# A nanobody against the albicidin resistance protein

Our starting design is a nanobody of 125 residues, lying across the N-terminal region of the albicidin resistance protein from Enterobacteriaceae. Nothing here is measured: every structure and every effect on binding is a prediction.

The target sequence: MLIQVGELAKRAGLTVRTLHHYEQTGLLTPSARSEAGYRLYNLSAVQRLHMIKALAQAGLTLATIKDYLDRQTLSLPELLTQQIDMLNAQLRGCWQAARPTIGAARGAGERQ

The starting nanobody: QVQLQESGGGLVQAGGSLRLSCAASGRTDSIYQMGWFRKAPGKEREFVAAIFWNDGNTYYADSVKGRFAFSRDNAKNTVYLQMNSLKPEDTAVYYCVALVLPEGSDYFFAFEDYWGQGTQVTVSS

Here is the predicted structure of the unmutated complex.
């Protein structure tokens, strides 16, 4: 038995437009269509959406998520490690951009 | 918490028609969709058709598409399966099923399913 796109979006905290985008990109494809043409999803599709949401919350891009779910060329620990390394590089860049400003302010403040 | 009563089964010649009915009672406000499944001797139970409770939208197994029509009585908790152009391979016990989708904000979908007792359809060649 299948779930309609509207109910799936509601339960997932997504919009129907987001689920249409996922179909257009091949990230999540409907399992069937109703007689009226409405998108329908089976349990496997719901489980895939659950994984998409969990990985997106971990900061992975939708393209990376699709590649992982379709190919599974990386293990989940490896994928999360790559995401952590990317976030650390972003944070290191943020600290470097702030250092000249922080150092100047701290130097002035430390005379007190 | 949902009770289902099927009717309308019987014996019909190939090319004939039957109309199955399923009356739902109990906590019918919680029903998400109704469906028909069938079990033929020596085969596994197979999906036939479903109807969404709120909007009357339908979907069908490929083997019955174009021959079967599933509908709901708007004023009653009763659904109908019109079976036309019946074939000997449609011979089976037909079961009405109600699916309840529990309310909640999580997206885990734990359907609760309720089954009727079944009604025999026999199509003679």
């Amino acid at each position: 038995m299948l779930i309609q796109v509207g109910e799936l979006a509601k339960r997932a905290g997504l919009t129907v437009r987001t689920l249409h985008h996922y179909e257009q990109t091949g990230l999540l494809t409907p399992s069937a269509r109703s007689e009226a043409g409405y998108r329908l999803y089976n349990l496997s599709a719901v489980q895939r959406l659950h994984m998409i949401k969990a990985l997106a919350q971990a900061g992975l891009t939708l393209a990376t998520i699709k590649d992982y779910l379709d190919r599974q060329t990386l293990s989940l620990p490896e994928l999360l490690t790559q995401q952590i390394d990317m976030l650390n590089a972003q944070l290191r860049g943020c600290w470097q951009a702030a250092r000249p400003t922080i150092g100047a302010a701290r130097g002035a403040g430390e005379r007190q | 918490q949902v009770q289902l009563q099927e009717s309308g089964g019987g014996l019909v010649q190939a090319g004939g028609s039957l109309r199955l009915s399923c009356a739902a009672s109990g906590r019918t406000d919680s029903i998400y969709q109704m469906g028909w499944f069938r079990k033929a001797p020596g085969k596994e139970r197979e999906f036939v058709a479903a109807i969404f409770w709120n909007d009357g939208n339908t979907y069908y197994a490929d083997s019955v598409k174009g021959r079967f029509a599933f509908s709901r009585d708007n004023a009653k908790n009763t659904v109908y399966l019109q079976m036309n152009s019946l074939k000997p391979e449609d011979t089976a016990v037909y079961y009405c099923v109600a699916l309840v989708l529990p309310e909640g904000s999580d997206y885990f979908f734990a359907f609760e399913d309720y089954w009727g007792q079944g009604t025999q359809v026999t199509v003679s060649s």

Numbering runs sequentially along each chain and follows no antibody scheme.

Picture the interface in three parts. At the target's N-terminus, Met1 nestles among the binder's Gln33, Phe37, Phe47, Ala50 and Leu99, while the binder's Tyr32 and Tyr59 hydrogen-bond to the nearby target backbone. Next door, CDR2 meets the target's strands and loop from Ser34 to Leu40. Finally, CDR3 rests on the target's helices, around Arg11, Val46 and His50.

Each candidate carries one or two swaps and is compared with the parent, the best design so far.

## CDR3 and the N-terminal segment

The first candidate has arginine in place of Pro102 and tryptophan in place of Phe108. The way I see it, the pair is a predicted gain for binding. Phe108 touches only the target's His50, whereas tryptophan spreads across Ala12, Val46, Leu49, His50 and Lys53. Position 102 gives up a backbone hydrogen bond to the target's Arg11 and now just grazes it, and the binder's Leu101 picks up the target's Ile3. The broad indole ring is the tempting explanation, but the swaps arrive together, so we cannot divide the credit. This becomes the parent.

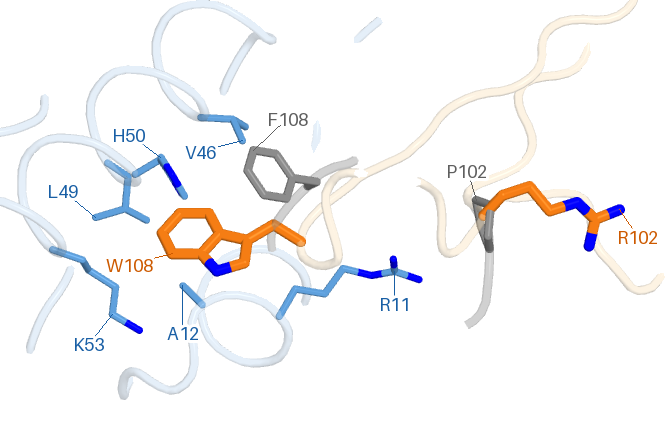
Tryptophan at 108 and arginine at 102, with old side chains gray, new ones orange, and target residues including Arg11, Val46 and His50 blue. In every panel, a dashed line is a polar contact in that particular model; a bond that most other predictions lack is treated as absent in the text.

Next come aspartate in place of Tyr59 and tyrosine in place of Trp108. For these, the model expects binding to fall sharply. It cannot place the binder with confidence, so we have only the old contacts to reason from. Tyr59 hydrogen-bonds to the backbone of the target's Leu2 and packs against Leu2 and Leu40. Aspartate would put a charge beside those leucines, while tyrosine at 108 offers less surface to the helices. We keep the parent.

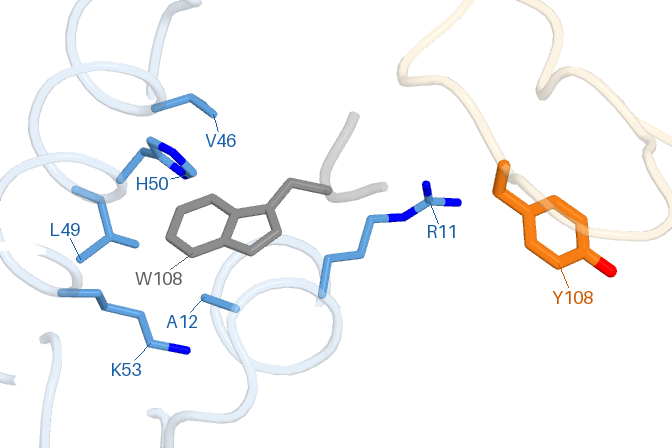
Tyrosine at 108, laid onto the parent's pose, near the target's Arg11, Val46 and His50.

Now take phenylalanine in place of Tyr59 and tyrosine in place of Leu101. The status here is predicted affinity far below the parent's, with no reliable pose. Phenylalanine keeps the ring but lacks the hydroxyl that can bond to the target's Leu2 backbone. Tyrosine at 101 may crowd the target's Ile3, Glu7 and Arg11, where leucine fits. Either could be responsible.

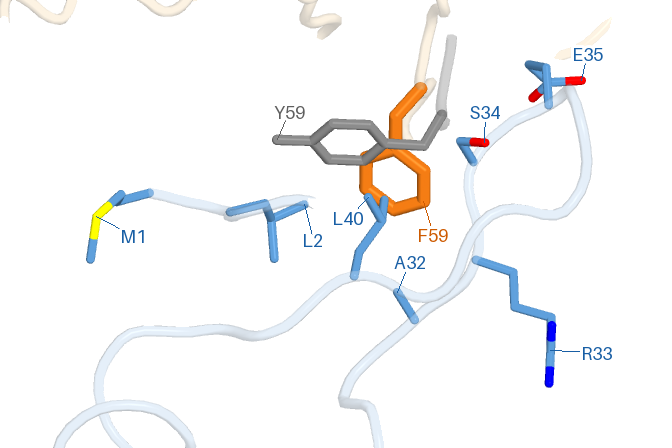
Phenylalanine at 59 beside the target's Met1, Leu2, Ser34 and Leu40.

We evaluate aspartate in place of Gly104 with glycine in place of Ser105, and the pair is predicted to help binding. The contacts do not explain it: neither position touches the target steadily, before or after, and the binder's Leu101 loses the target's Ile3. Perhaps moving the flexible glycine along by one residue suits the loop's shape. Both swaps are carried forward.

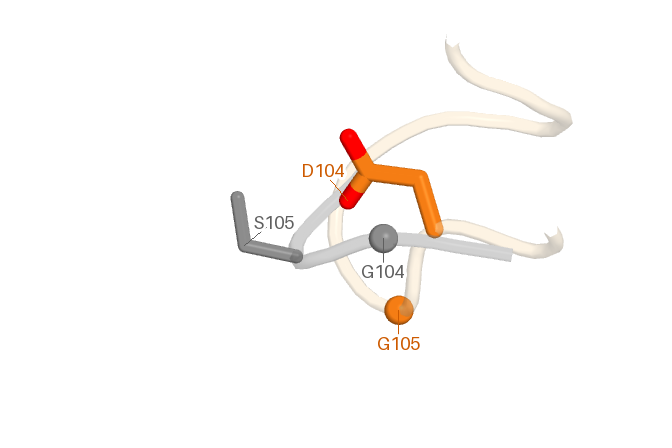
Aspartate at 104 and glycine at 105, with no target residue close enough to be drawn.

Then we have phenylalanine in place of Tyr32 and tryptophan in place of Glu103. As I read the prediction, this is a large loss for binding, and the pose becomes uncertain. Tyr32 packs on the target's Ile3 and Glu7 and hydrogen-bonds to the Gln4 backbone, a bond that phenylalanine's side chain cannot make. Glu103 only brushes the target's Arg11, but tryptophan removes a negative charge near that arginine. The parent stays.

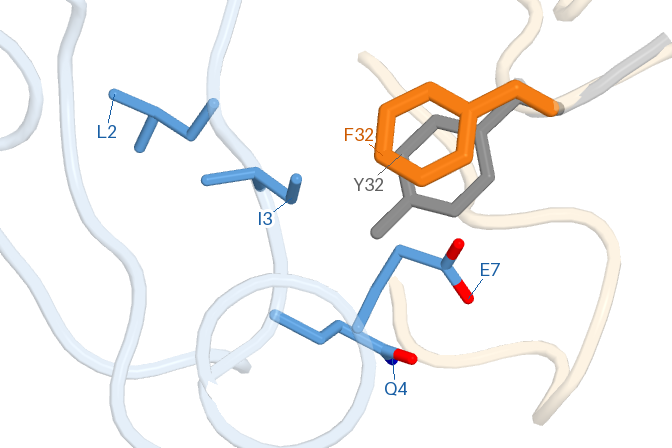
Phenylalanine at 32, laid onto the parent's pose, by the target's Ile3, Gln4 and Glu7.

## The helical face and the strand edge

For phenylalanine in place of Trp108 and aspartate in place of Phe109, the model expects binding to drop steeply. In the current parent, Trp108 also reaches the target's Leu8 and Arg11; phenylalanine covers just Val46, Gln47 and His50. Phe109 packs on the target's Ile3, Arg11 and Val46, while aspartate holds no steady contact. The binder's Leu101 loses Arg11 too.

There are gains: the binder's Lys65 forms a salt bridge with the target's Glu35, and its Arg102 and Gly105 make backbone hydrogen bonds to Arg11. Apparently these cannot make up for the lost packing.

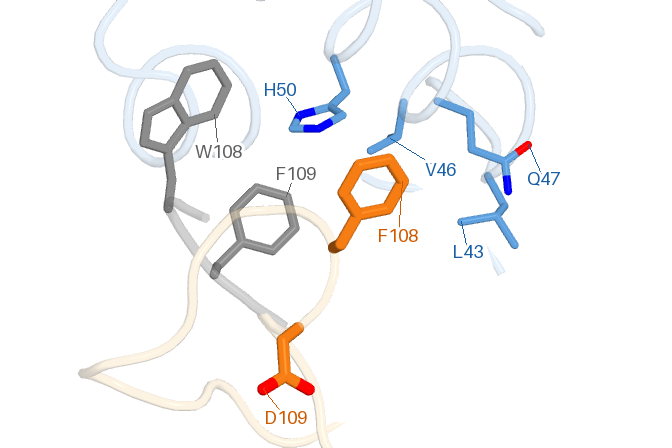
Phenylalanine at 108 and aspartate at 109, with the parent laid onto the new pose, near the target's Leu43, Val46, Gln47 and His50.

Our next candidate has arginine in place of Asn57 and glycine in place of Asp106. Its predicted affinity is greatly diminished, and no convincing complex emerges. In this parent, Asn57 rests against the target's Tyr38, and Asp106 hardly reaches His50. Arginine may be too long for the space at 57, or another glycine may leave CDR3 too loose.

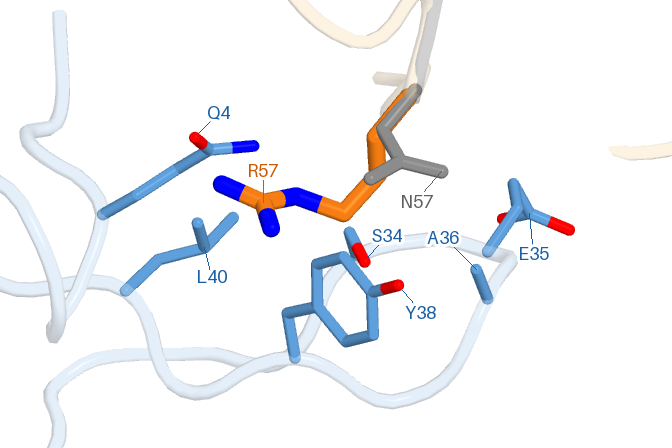
Arginine at 57, laid onto the parent's pose, near the target's Ser34, Glu35, Ala36 and Tyr38.

Lysine in place of Leu99, again with glycine in place of Asp106, is computed to hurt binding badly and leaves the placement unresolved. Leu99 helps enclose the target's Met1, and burying a charge against methionine is usually costly. But this candidate shares Gly106 with the previous one, so we cannot pin the result on lysine.

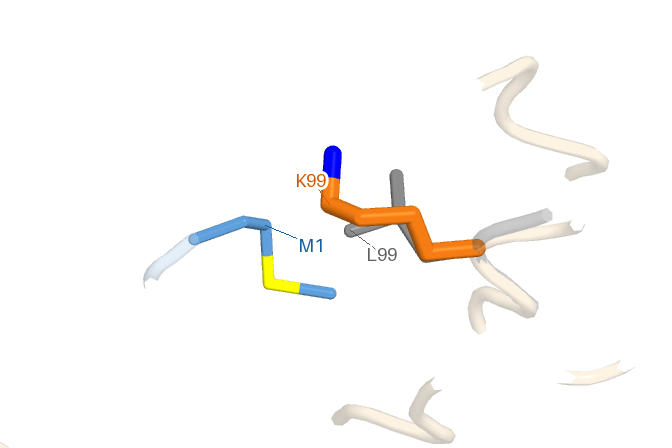
Lysine at 99, laid onto the parent's pose, beside the target's Met1.

Here is a single swap, methionine in place of Glu103. I read it as a large predicted loss, with no dependable pose. The faint contact between Glu103 and the target's Arg11 hardly accounts for that. Charge attraction works beyond touching distance, though, and both methionine and the earlier tryptophan remove the charge. My inference is that the acid matters, either for Arg11 or for the loop's own shape.

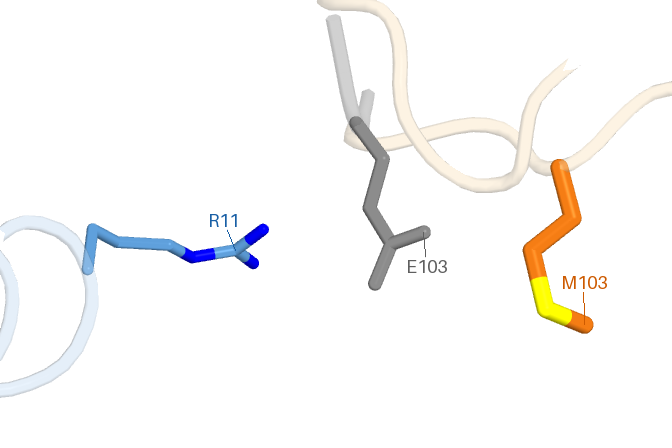
Methionine at 103, laid onto the parent's pose, near the target's Arg11.

## Around the target's Gln4 and Ser34

With aspartate in place of Tyr32 and valine in place of Phe52, the model expects much weaker binding and settles on no pose. Both rings lie by the target's Gln4, with Phe52 also covering Leu40. The smaller side chains would leave gaps, and aspartate would sit near the target's like-charged Glu7.

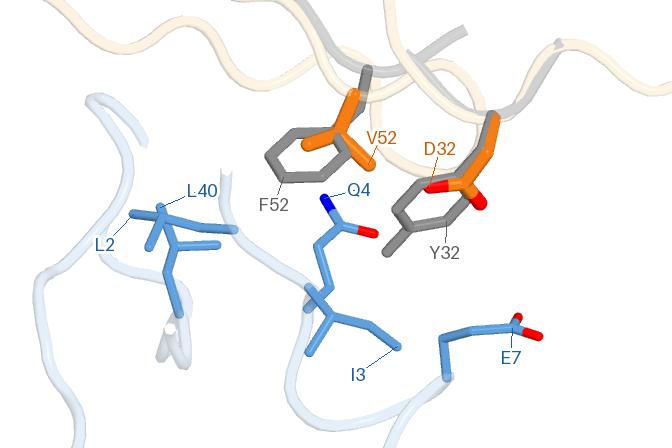
Aspartate at 32 and valine at 52, laid onto the parent's pose, by the target's Ile3, Gln4, Glu7 and Leu40.

Now consider aspartate in place of Asn57. The verdict is improved predicted affinity over the parent. Instead of leaning on the target's Tyr38, the residue hydrogen-bonds to Ser34 and the Ala36 backbone, and packs against Ala36. Asparagine makes those bonds in the starting design but has since lost them. A carboxylate of the same size is a strong hydrogen-bond acceptor and plausibly holds this turn better. The binder's Tyr32 also gains a further bond to the target's Gln4. This is our new parent.

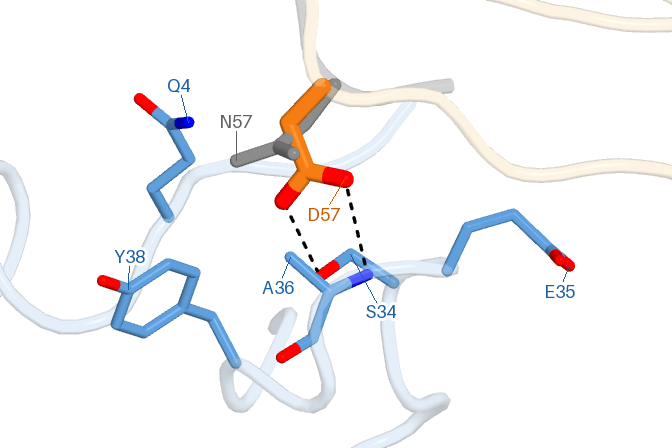
Aspartate at 57 with the target's Ser34, Glu35, Ala36 and Tyr38.

## The aromatic side chains and their neighbours

We next evaluate aspartate in place of Tyr59 with tryptophan in place of Phe109, which is predicted to hurt binding severely. The binder's position is no longer well defined. Once more, the ring against the target's Leu2 and Leu40 is gone. Tryptophan might also be too large between the target's Ile3, Arg11 and Val46, but Asp59 could explain the result by itself.

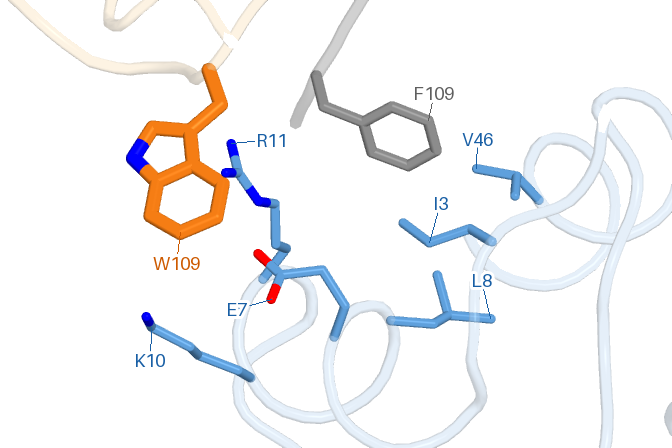
Tryptophan at 109, laid onto the parent's pose, near the target's Ile3, Leu8, Arg11 and Val46.

Then come asparagine in place of Tyr32 and asparagine in place of Trp108. To my eye, the prediction is a heavy loss, without a trustworthy pose. Asparagine can hydrogen-bond, but it probably matches neither tyrosine's reach to the target's Gln4 nor tryptophan's coverage of the helices. We stay with the parent.

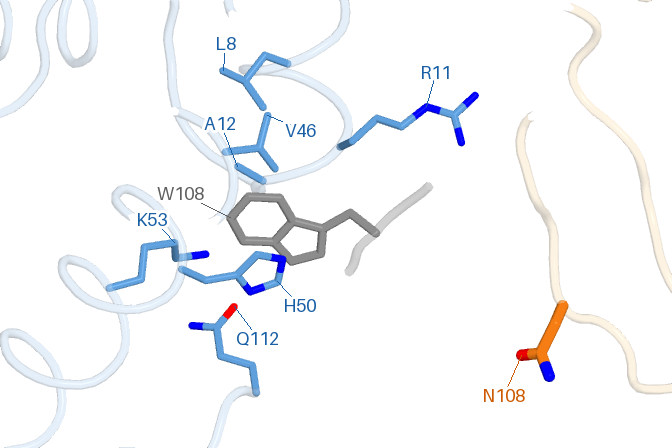
Asparagine at 108, laid onto the parent's pose, near the target's Leu8, Ala12, Val46 and His50.

For aspartate in place of Phe52 and valine in place of Trp108, the model expects binding to plunge and cannot dock the binder convincingly. Aspartate brings charge to the target's Leu40. Valine is hydrophobic, but presumably too short to span from the target's Leu8 to Lys53.

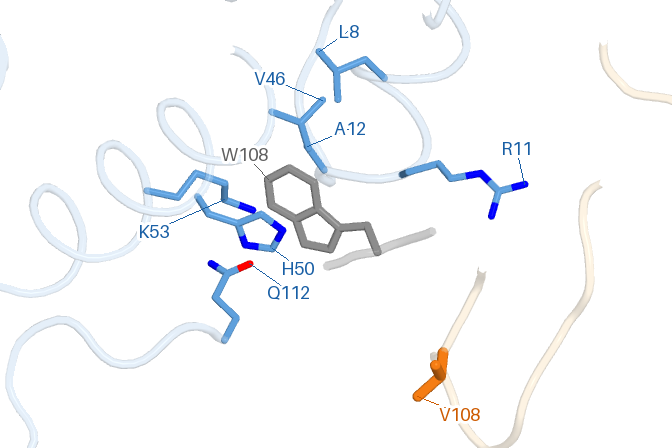
Valine at 108, laid onto the parent's pose, near the target's Leu8, Val46, His50 and Lys53.

Proline in place of Arg102 and phenylalanine in place of Trp108 restore two starting residues. Predicted affinity is diminished relative to the parent. Pro102 regains its backbone bond to the target's Arg11, and the binder's Gly105 adds another. Phe108, however, settles on the target's Ile3, Leu8, Arg11 and Val46, leaving Ala12, Leu49, His50 and Lys53. The binder's Phe109 trades Ile3 and Arg11 for Leu43, and its Tyr32 loses the extra bond to Gln4. This fits the value of broad packing at 108, although the two positions again change together. We keep Arg102 and Trp108.

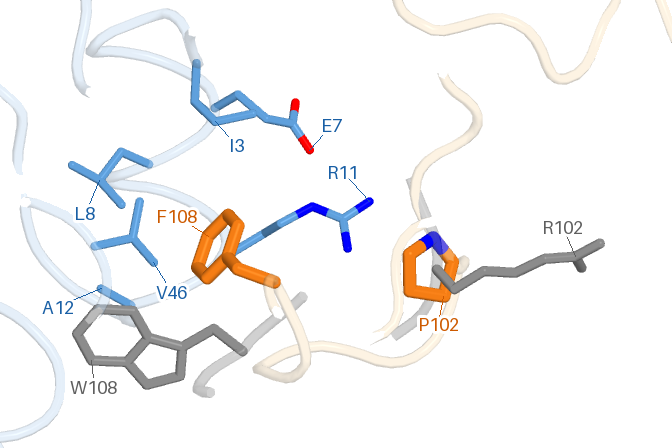
Phenylalanine at 108 and proline at 102, with the parent laid onto the new pose, near the target's Ile3, Leu8, Arg11 and Val46.

Methionine in place of Tyr32 with isoleucine in place of Leu101 is computed to hurt binding greatly, and the complex is left in doubt. Methionine cannot reproduce tyrosine's side-chain hydrogen bonding at the target's Gln4. Isoleucine branches closer to the backbone than leucine, which may disturb packing on the target's Glu7 and Arg11.

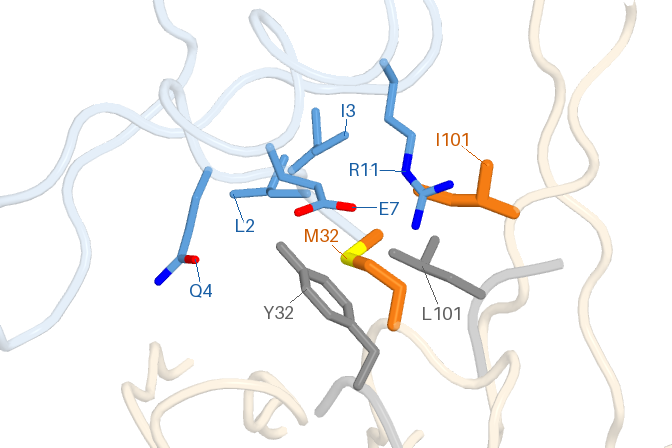
Methionine at 32 and isoleucine at 101, by the target's Ile3, Gln4, Glu7 and Arg11.

Now take tyrosine in place of Phe52 and asparagine in place of Tyr59. I see another large predicted loss, with no secure placement. The added hydroxyl at 52 may lack room by the target's Gln4 and Leu40, and asparagine gives up the ring against Leu2. Every candidate that replaces Tyr59 fares poorly, though always alongside a second swap.

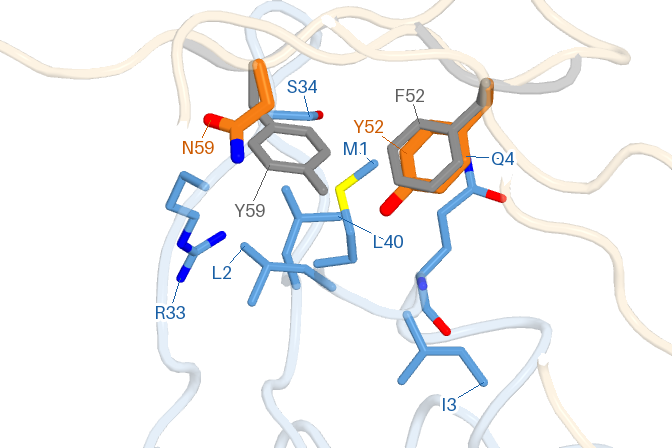
Tyrosine at 52 and asparagine at 59, laid onto the parent's pose, near the target's Leu2, Gln4, Ser34 and Leu40.

## What this target wants

The best design carries Asp57, Arg102, Asp104, Gly105 and Trp108. It is predicted to bind far better than the start, with moderate confidence in the interface.

Its sequence: QVQLQESGGGLVQAGGSLRLSCAASGRTDSIYQMGWFRKAPGKEREFVAAIFWNDGDTYYADSVKGRFAFSRDNAKNTVYLQMNSLKPEDTAVYYCVALVLREDGDYWFAFEDYWGQGTQVTVSS

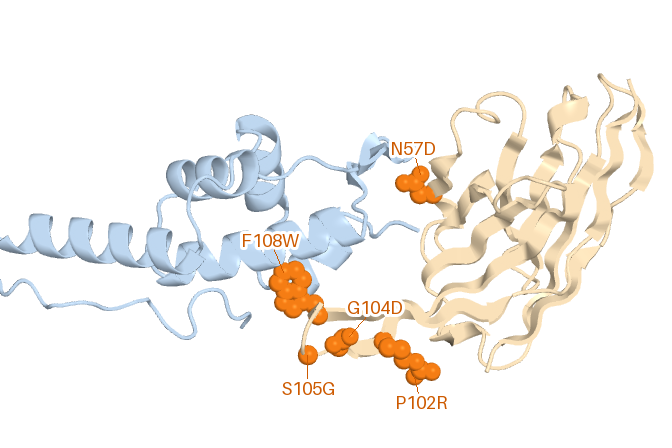
The whole final complex, with the target pale blue, the binder pale orange, and side chains that differ from the start as orange spheres.

On the target's helices, the predictions favor a broad aromatic surface: the binder's Trp108 spanning Leu8 to Lys53, with Phe109 and Leu101 packing alongside. They favor an acid at binder position 103, which in this design forms a salt bridge with the target's Arg11. Asp104 and Gly105 are favored as a pair, for reasons the contacts leave open.

At the target's N-terminus, they favor keeping the binder's Phe37, Phe47 and Leu99 around Met1, its Phe52 over Gln4 and Leu40, and tyrosines at 32 and 59 that both pack and hydrogen-bond. At the target's Ser34 and Ala36, they favor a short acceptor, the binder's Asp57.

They argue against shrinking the rings, removing the tyrosine hydroxyls, putting charge on hydrophobic patches, or adding glycine at 106. Those warnings come from paired swaps, so hold each one loosely. The clearest single-residue lessons are aspartate at 57 and keeping glutamate at 103.